Client: My target is a putative amoebiasin-2 from Entamoeba invadens: MNISLLFVLLIGAFSVKTRLTEKENEKVIKVKLEDTIEINVRTNPTTGYDWNMKLNNAKLILSSDTTTAVPHEPSMVGFPSDRLFVLKPQEPGTTIIELNYIRPWMPDNAARKLKYTIIIQ
My starting design is a 73-residue minibinder: MTKKELKKKLNKFSKAYAKFNDVQDEFLIDFYKYAKENGDKEGLEELEEVTKIFFIMRMKMIIFFFKMDKKLQ

Backbone model:
Amino acid sequence: MNISLLFVLLIGAFSVKTRLTEKENEKVIKVKLEDTIEINVRTNPTTGYDWNMKLNNAKLILSSDTTTAVPHEPSMVGFPSDRLFVLKPQEPGTTIIELNYIRPWMPDNAARKLKYTIIIQ
Amino acid sequence: MTKKELKKKLNKFSKAYAKFNDVQDEFLIDFYKYAKENGDKEGLEELEEVTKIFFIMRMKMIIFFFKMDKKLQ
Repeated sequence: MNISLLFVLLIGAFSVKTRLTEKENEKVIKVKLEDTIEINVRTNPTTGYDWNMKLNNAKLILSSDTTTAVPHEPSMVGFPSDRLFVLKPQEPGTTIIELNYIRPWMPDNAARKLKYTIIIQ
Repeated sequence: MTKKELKKKLNKFSKAYAKFNDVQDEFLIDFYKYAKENGDKEGLEELEEVTKIFFIMRMKMIIFFFKMDKKLQ
């Protein structure tokens, strides 16, 4: 194997980040086992609502769950935030990601629902 | 009107309120960006004041929905 071919093989092994938002709701998304899935959704806990995630199997795991305020002046209160879920494939197969926008004391009464079907290849 | 029927109306109200908050937040974000990009200091001051009003209203509405959800279980 020459150096140029080895370099091409190393580049081909890099993982890809698949970025999802509410716009990809109800879609089927194909990813590779080495990829990372990012789901970025708008939230505002000052409304009493936030996202609850459900995974139908362990073929994906949630590796990170962070919330970042949308830019605003420090004197402004109650501005929305963006919540970033980072998920990593564990094995080939299909996983369904459900996100329900709920008040915590009313988990069965979602104001919004998102569904992503992830095919891990 | 039964308790069950009133609970259904409360759920409809709370979902409409969630949608209203989404639209409100979208405007706040868009107007903030617009005002910053255009140097609209008066607009930023108006936004600062109105967000305080919205926050107070939201705190009261959270308490209201919690109490009503319990009452109509």
How does it sit?

Consultant: Two helices lie against a surface made mostly of loops. Binder Leu28, Ile29, Tyr32 and Leu47 meet the target's Val70–Pro80 stretch, Arg58 and Ile62 cover target Thr46–Gly48, and Phe65, Phe66 and Asp69 reach target Arg103, Trp105 and Met106. These structures, and each change's effect on binding, are computed rather than measured.

Client: What does Asp22→Glu + Asp69→Ser do?

Consultant: Predicted binding is far weaker. Glu22 keeps the salt bridge to target Arg112, but Ser69 loses both the bridge to target Arg103 and the hydrogen bond to Trp105. That suggests position 69, though neither change is isolated.

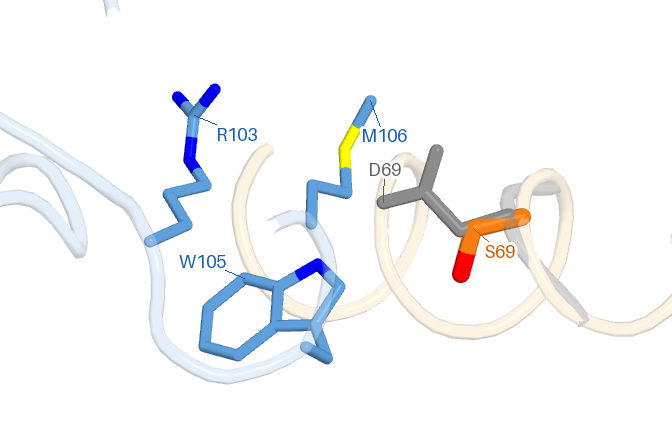
Asp69→Ser near target Arg103, Trp105 and Met106, with the old side chain gray, the new orange and target residues blue. Each close-up shows one of several predicted models, with close polar atoms joined by dashes; the discussion ignores those that don't recur across predictions.

Client: And Lys36→Ala + Leu47→Trp?

Consultant: Predicted affinity is much lower, with no reliable placement of the binder. Alanine cannot keep Lys36's salt bridge to target Glu73, and tryptophan may crowd target Met76, where leucine rests.

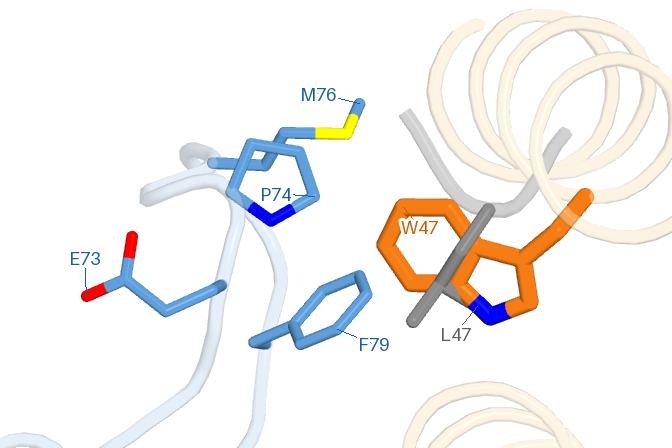
Leu47→Trp near target Glu73, Met76 and Phe79.

Client: Asp22→Lys alone?

Consultant: Modelled binding is far weaker, and the pose is uncertain. A positive charge replaces the partner of target Arg112, so repulsion is plausible.

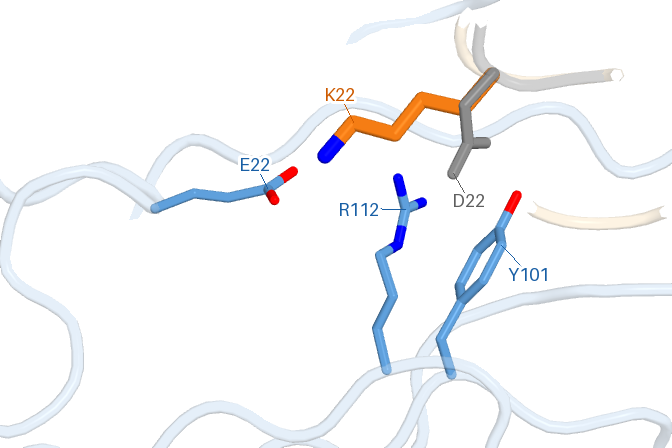
Asp22→Lys laid onto the earlier pose, near target Tyr101 and Arg112.

Client: How about Leu44→Ile + Ile62→His?

Consultant: Predicted binding is weaker. Position 44 only grazes the target either way. His62 hydrogen-bonds to target Arg103 but gives up isoleucine's contact with Thr47, while binder Asp69 loses its salt bridge, apparently a poor exchange.

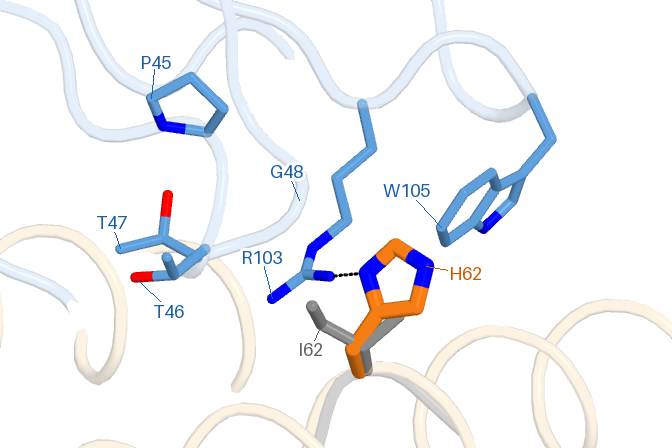
Ile62→His near target Thr47, Gly48, Arg103 and Trp105.

Client: Asn21→Leu + Arg58→Asn?

Consultant: This candidate has lower predicted affinity. Leu21 still touches target Thr47, but Asn58 seems too short to keep arginine's hydrogen bonds to target Thr46 and the Gly78 backbone.

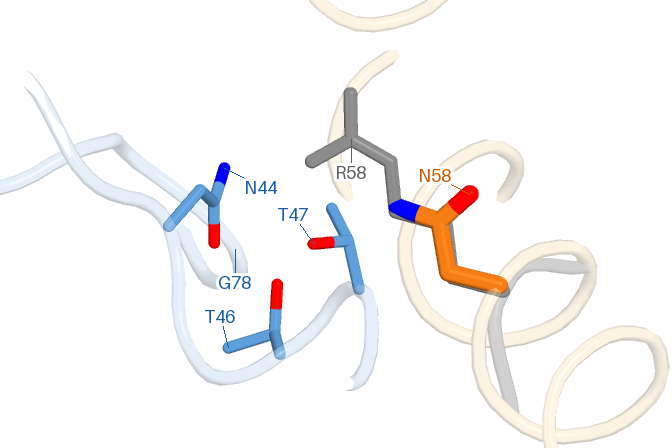
Arg58→Asn near target Thr46, Thr47 and Gly78.

Client: What about Ile29→His + Phe65→Met?

Consultant: Expected binding is much weaker, and no trustworthy pose emerges. Ile29 nestles against target Val70 and Pro80, which may disfavor polar histidine, but removing Phe65's ring from target Arg103 could also matter.

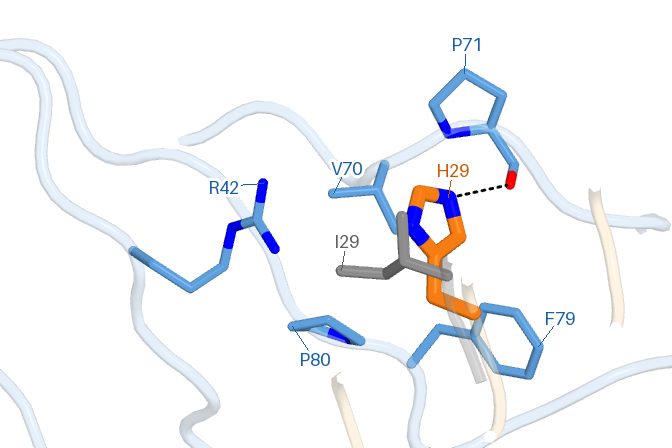
Ile29→His near target Val70, Phe79 and Pro80.

Client: Asp25→Val + Phe55→Tyr?

Consultant: Computed affinity is far lower, with the placement unresolved. Valine cannot supply Asp25's hydrogen bond to target Asn44, and tyrosine adds a hydroxyl where Phe55 meets target Thr46 and Val77. Either could be responsible.

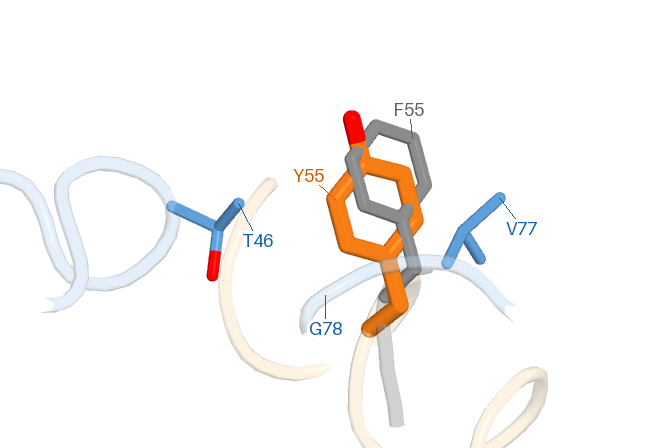
Phe55→Tyr near target Thr46, Val77 and Gly78.

Client: What does Tyr17→Glu do?

Consultant: Predicted binding is stronger, making this the current lead. Tyr17, on the first helix, has no consistent partner, whereas glutamate forms a salt bridge with target Arg103. That pairing appears to outweigh hydrogen bonds lost elsewhere.

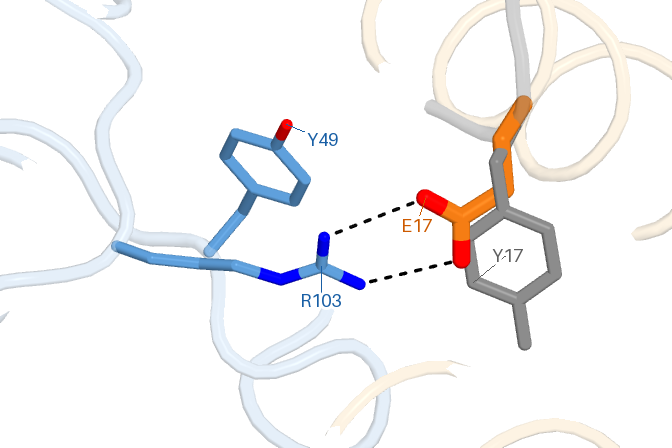
Tyr17→Glu near target Tyr49 and Arg103.

Client: From there, Lys15→Arg + Leu44→Val?

Consultant: Predicted affinity is higher, and both changes join the current lead. The old side chains only brush the target. Arg15 hydrogen-bonds to target Asn109 and lies against Ala111, while Val44 meets target Glu73, so either may contribute.

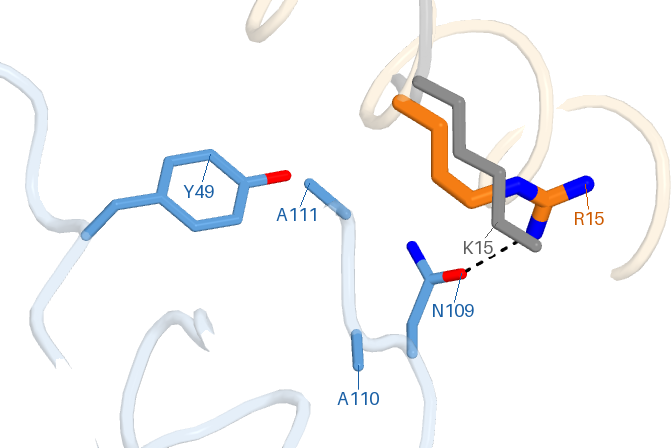
Lys15→Arg near target Asn109, Ala110 and Ala111.

Client: Glu48→Tyr + Asp69→Glu?

Consultant: Modelled binding is weaker than the current lead's. Tyr48 keeps the hydrogen bond to target Ser75 and removes a negative charge beside Glu73, while position 69 still touches target Trp105 and Met106. These contacts don't explain the decline.

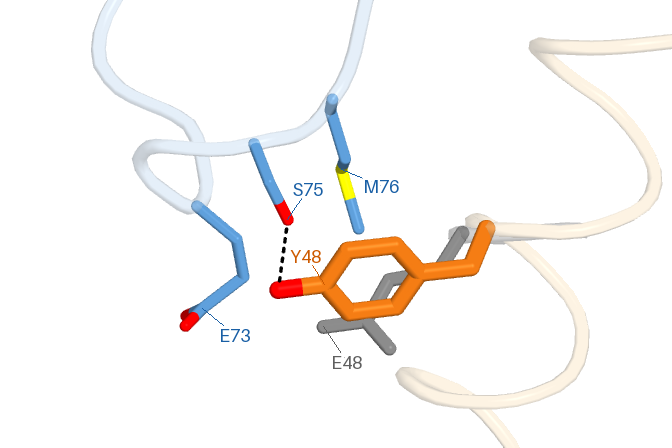
Glu48→Tyr near target Glu73, Ser75 and Met76.

Client: And Glu17→Tyr + Ile62→Val?

Consultant: Predicted affinity is much lower. The salt bridge to target Arg103 disappears, and the smaller Val62 no longer reaches target Gly48, possibly adding to the cost.

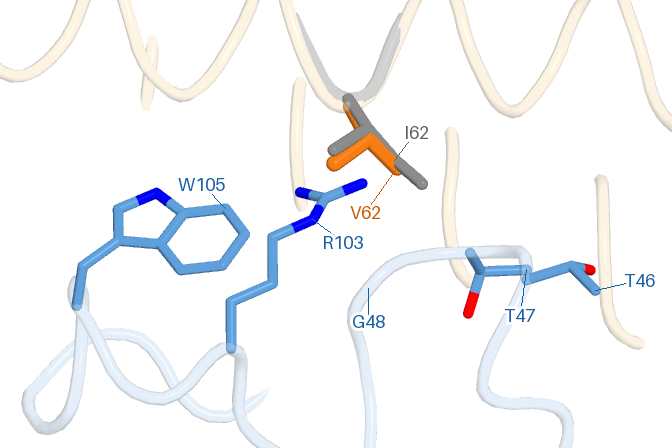
Ile62→Val near target Thr47, Gly48 and Trp105.

Client: Arg15→Lys + Glu17→Phe?

Consultant: Binding is predicted to be far weaker. Lys15 keeps a hydrogen bond to target Asn109 but loses Ala111, and uncharged Phe17 cannot replace the bridge to target Arg103.

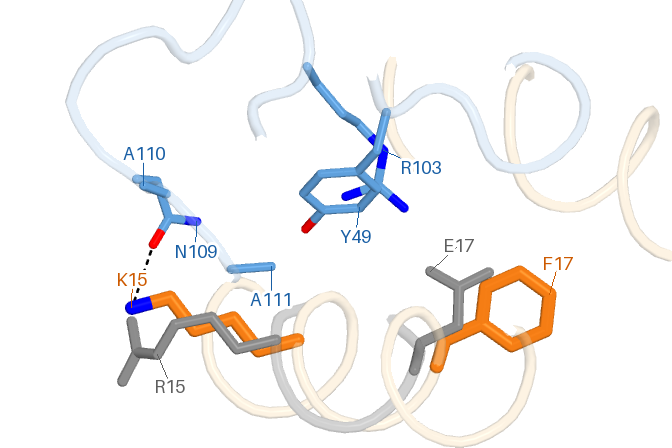
Arg15→Lys + Glu17→Phe near target Arg103, Asn109 and Ala111.

Client: How does Ser14→Val + Tyr32→Lys fare?

Consultant: Its computed affinity is much lower. Val14 touches target Met106 but forfeits serine's hydrogen bonds to Tyr49 and Arg103. Lys32 loses the ring's contacts with target Pro71, Glu73 and Met76, and forms no compensating salt bridge.

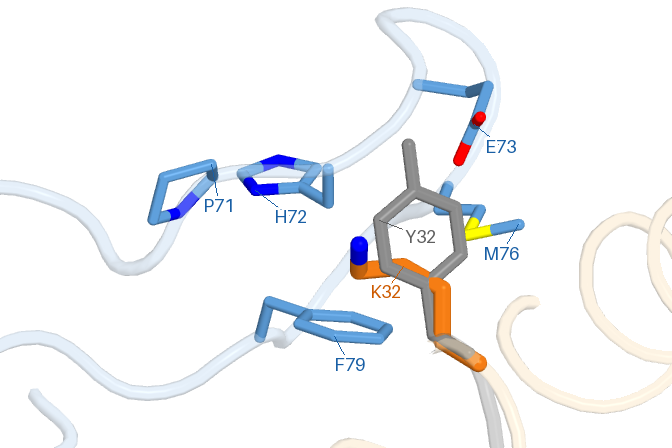
Tyr32→Lys near target Pro71, His72, Glu73 and Met76.

Client: Glu17→Lys + Ile29→Trp?

Consultant: Predicted binding is far weaker, without a dependable pose. Lysine may repel target Arg103, and tryptophan may overfill isoleucine's place against target Val70 and Pro80.

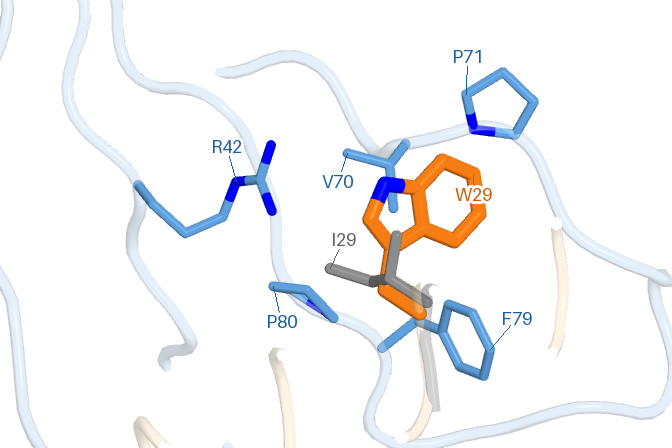
Ile29→Trp near target Arg42, Val70 and Pro80.

Client: What about Val44→Leu + Met59→Lys?

Consultant: Predicted affinity is about the same, so the current lead stays. Leu44 skims target Met76 instead of meeting Glu73, and neither residue at 59 has a steady partner. This hints that Arg15 matters more than Val44 in their shared gain.

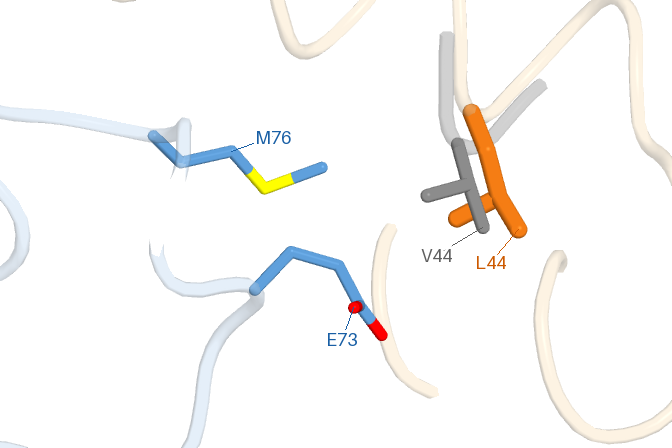
Val44→Leu near target Glu73 and Met76.

Client: Glu17→Leu by itself?

Consultant: Expected binding is weaker. Leucine hardly reaches target Arg103 and cannot pair with its charge. As a single change, this supports the value of the salt bridge.

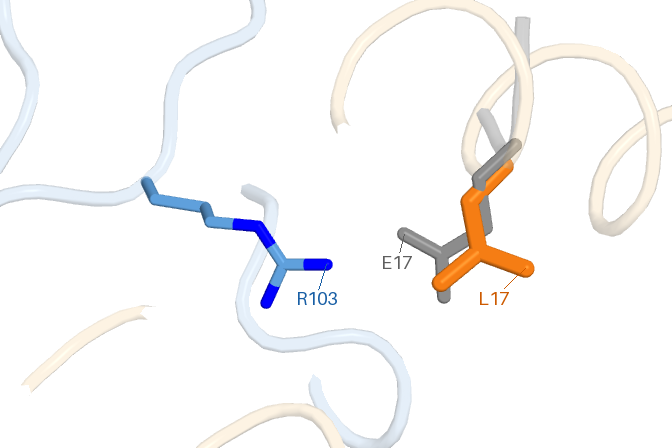
Glu17→Leu near target Arg103.

Client: Asp69→His?

Consultant: Predicted binding is essentially unchanged, and Asp69 stays. Histidine keeps the contacts with target Trp105 and Met106 and adds a hydrogen bond to the Trp105 backbone. In the current lead, Asp69 has no salt bridge to lose, which may explain the tolerance.

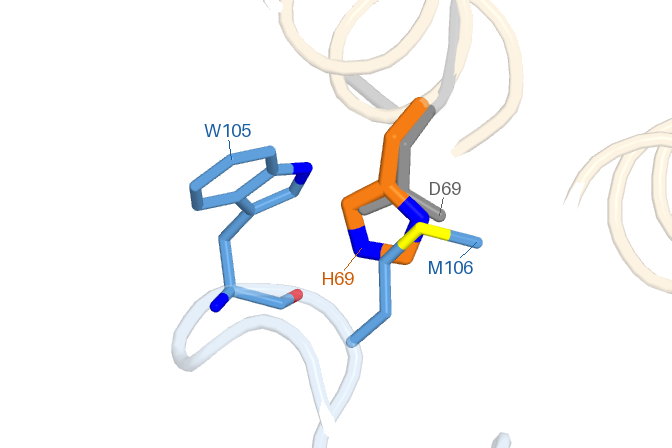
Asp69→His near target Trp105 and Met106.

Client: And Asp22→Ala + Glu48→Phe?

Consultant: Predicted affinity is higher, and this candidate becomes the current lead. Ala22 gives up the bridge to target Arg112. Phe48 loses a hydrogen bond to target Ser75, but removes a like charge beside Glu73 and lies across Glu73, Ser75 and Met76. Binder Thr51 also gains a hydrogen bond to target Val77's backbone. A better fit on this loop probably outweighs the losses, though neither change is isolated.

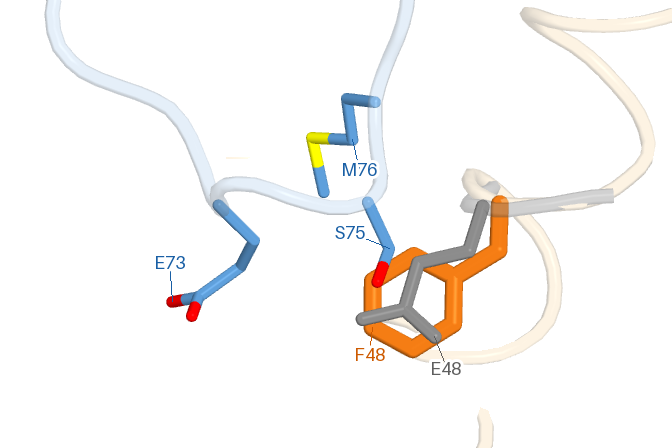
Glu48→Phe near target Glu73, Ser75 and Met76.

Client: Which design is best overall?

Consultant: That candidate, whose predicted binding is far stronger than the starting design's. It carries Lys15→Arg + Tyr17→Glu + Asp22→Ala + Leu44→Val + Glu48→Phe: MTKKELKKKLNKFSRAEAKFNAVQDEFLIDFYKYAKENGDKEGVEELFEVTKIFFIMRMKMIIFFFKMDKKLQ

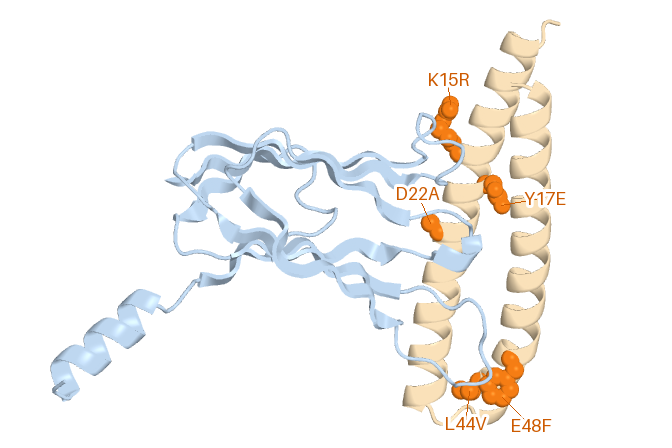
The final complex, with the target pale blue, the binder pale orange and side chains differing from the start as orange spheres.

Client: So what does this target want from a binder?

Consultant: The predictions most clearly favor glutamate at binder position 17, paired with target Arg103. Nearby they favor hydrogen-bonding side chains: Ser14 toward target Tyr49 and Arg103, and Arg15 toward target Asn109. Along the target's Val70–Pro80 loop, they favor hydrophobic and aromatic cover from binder Ile29, Tyr32, Leu47, Phe48 and Phe55, edged by polar Asp25 and Lys36. Long Arg58 and nonpolar Ile62 suit the patch around target Thr47. Apart from position 17, these preferences rest on paired changes and are less certain.

The predictions argue against lysine at 22 facing target Arg112, although alanine is accommodated, and against replacing Glu17. More tentatively, avoid tryptophan at 29 or 47, histidine at 29 or 62, and shorter side chains at 58 or 62. Positions 44 and 59 look more forgiving.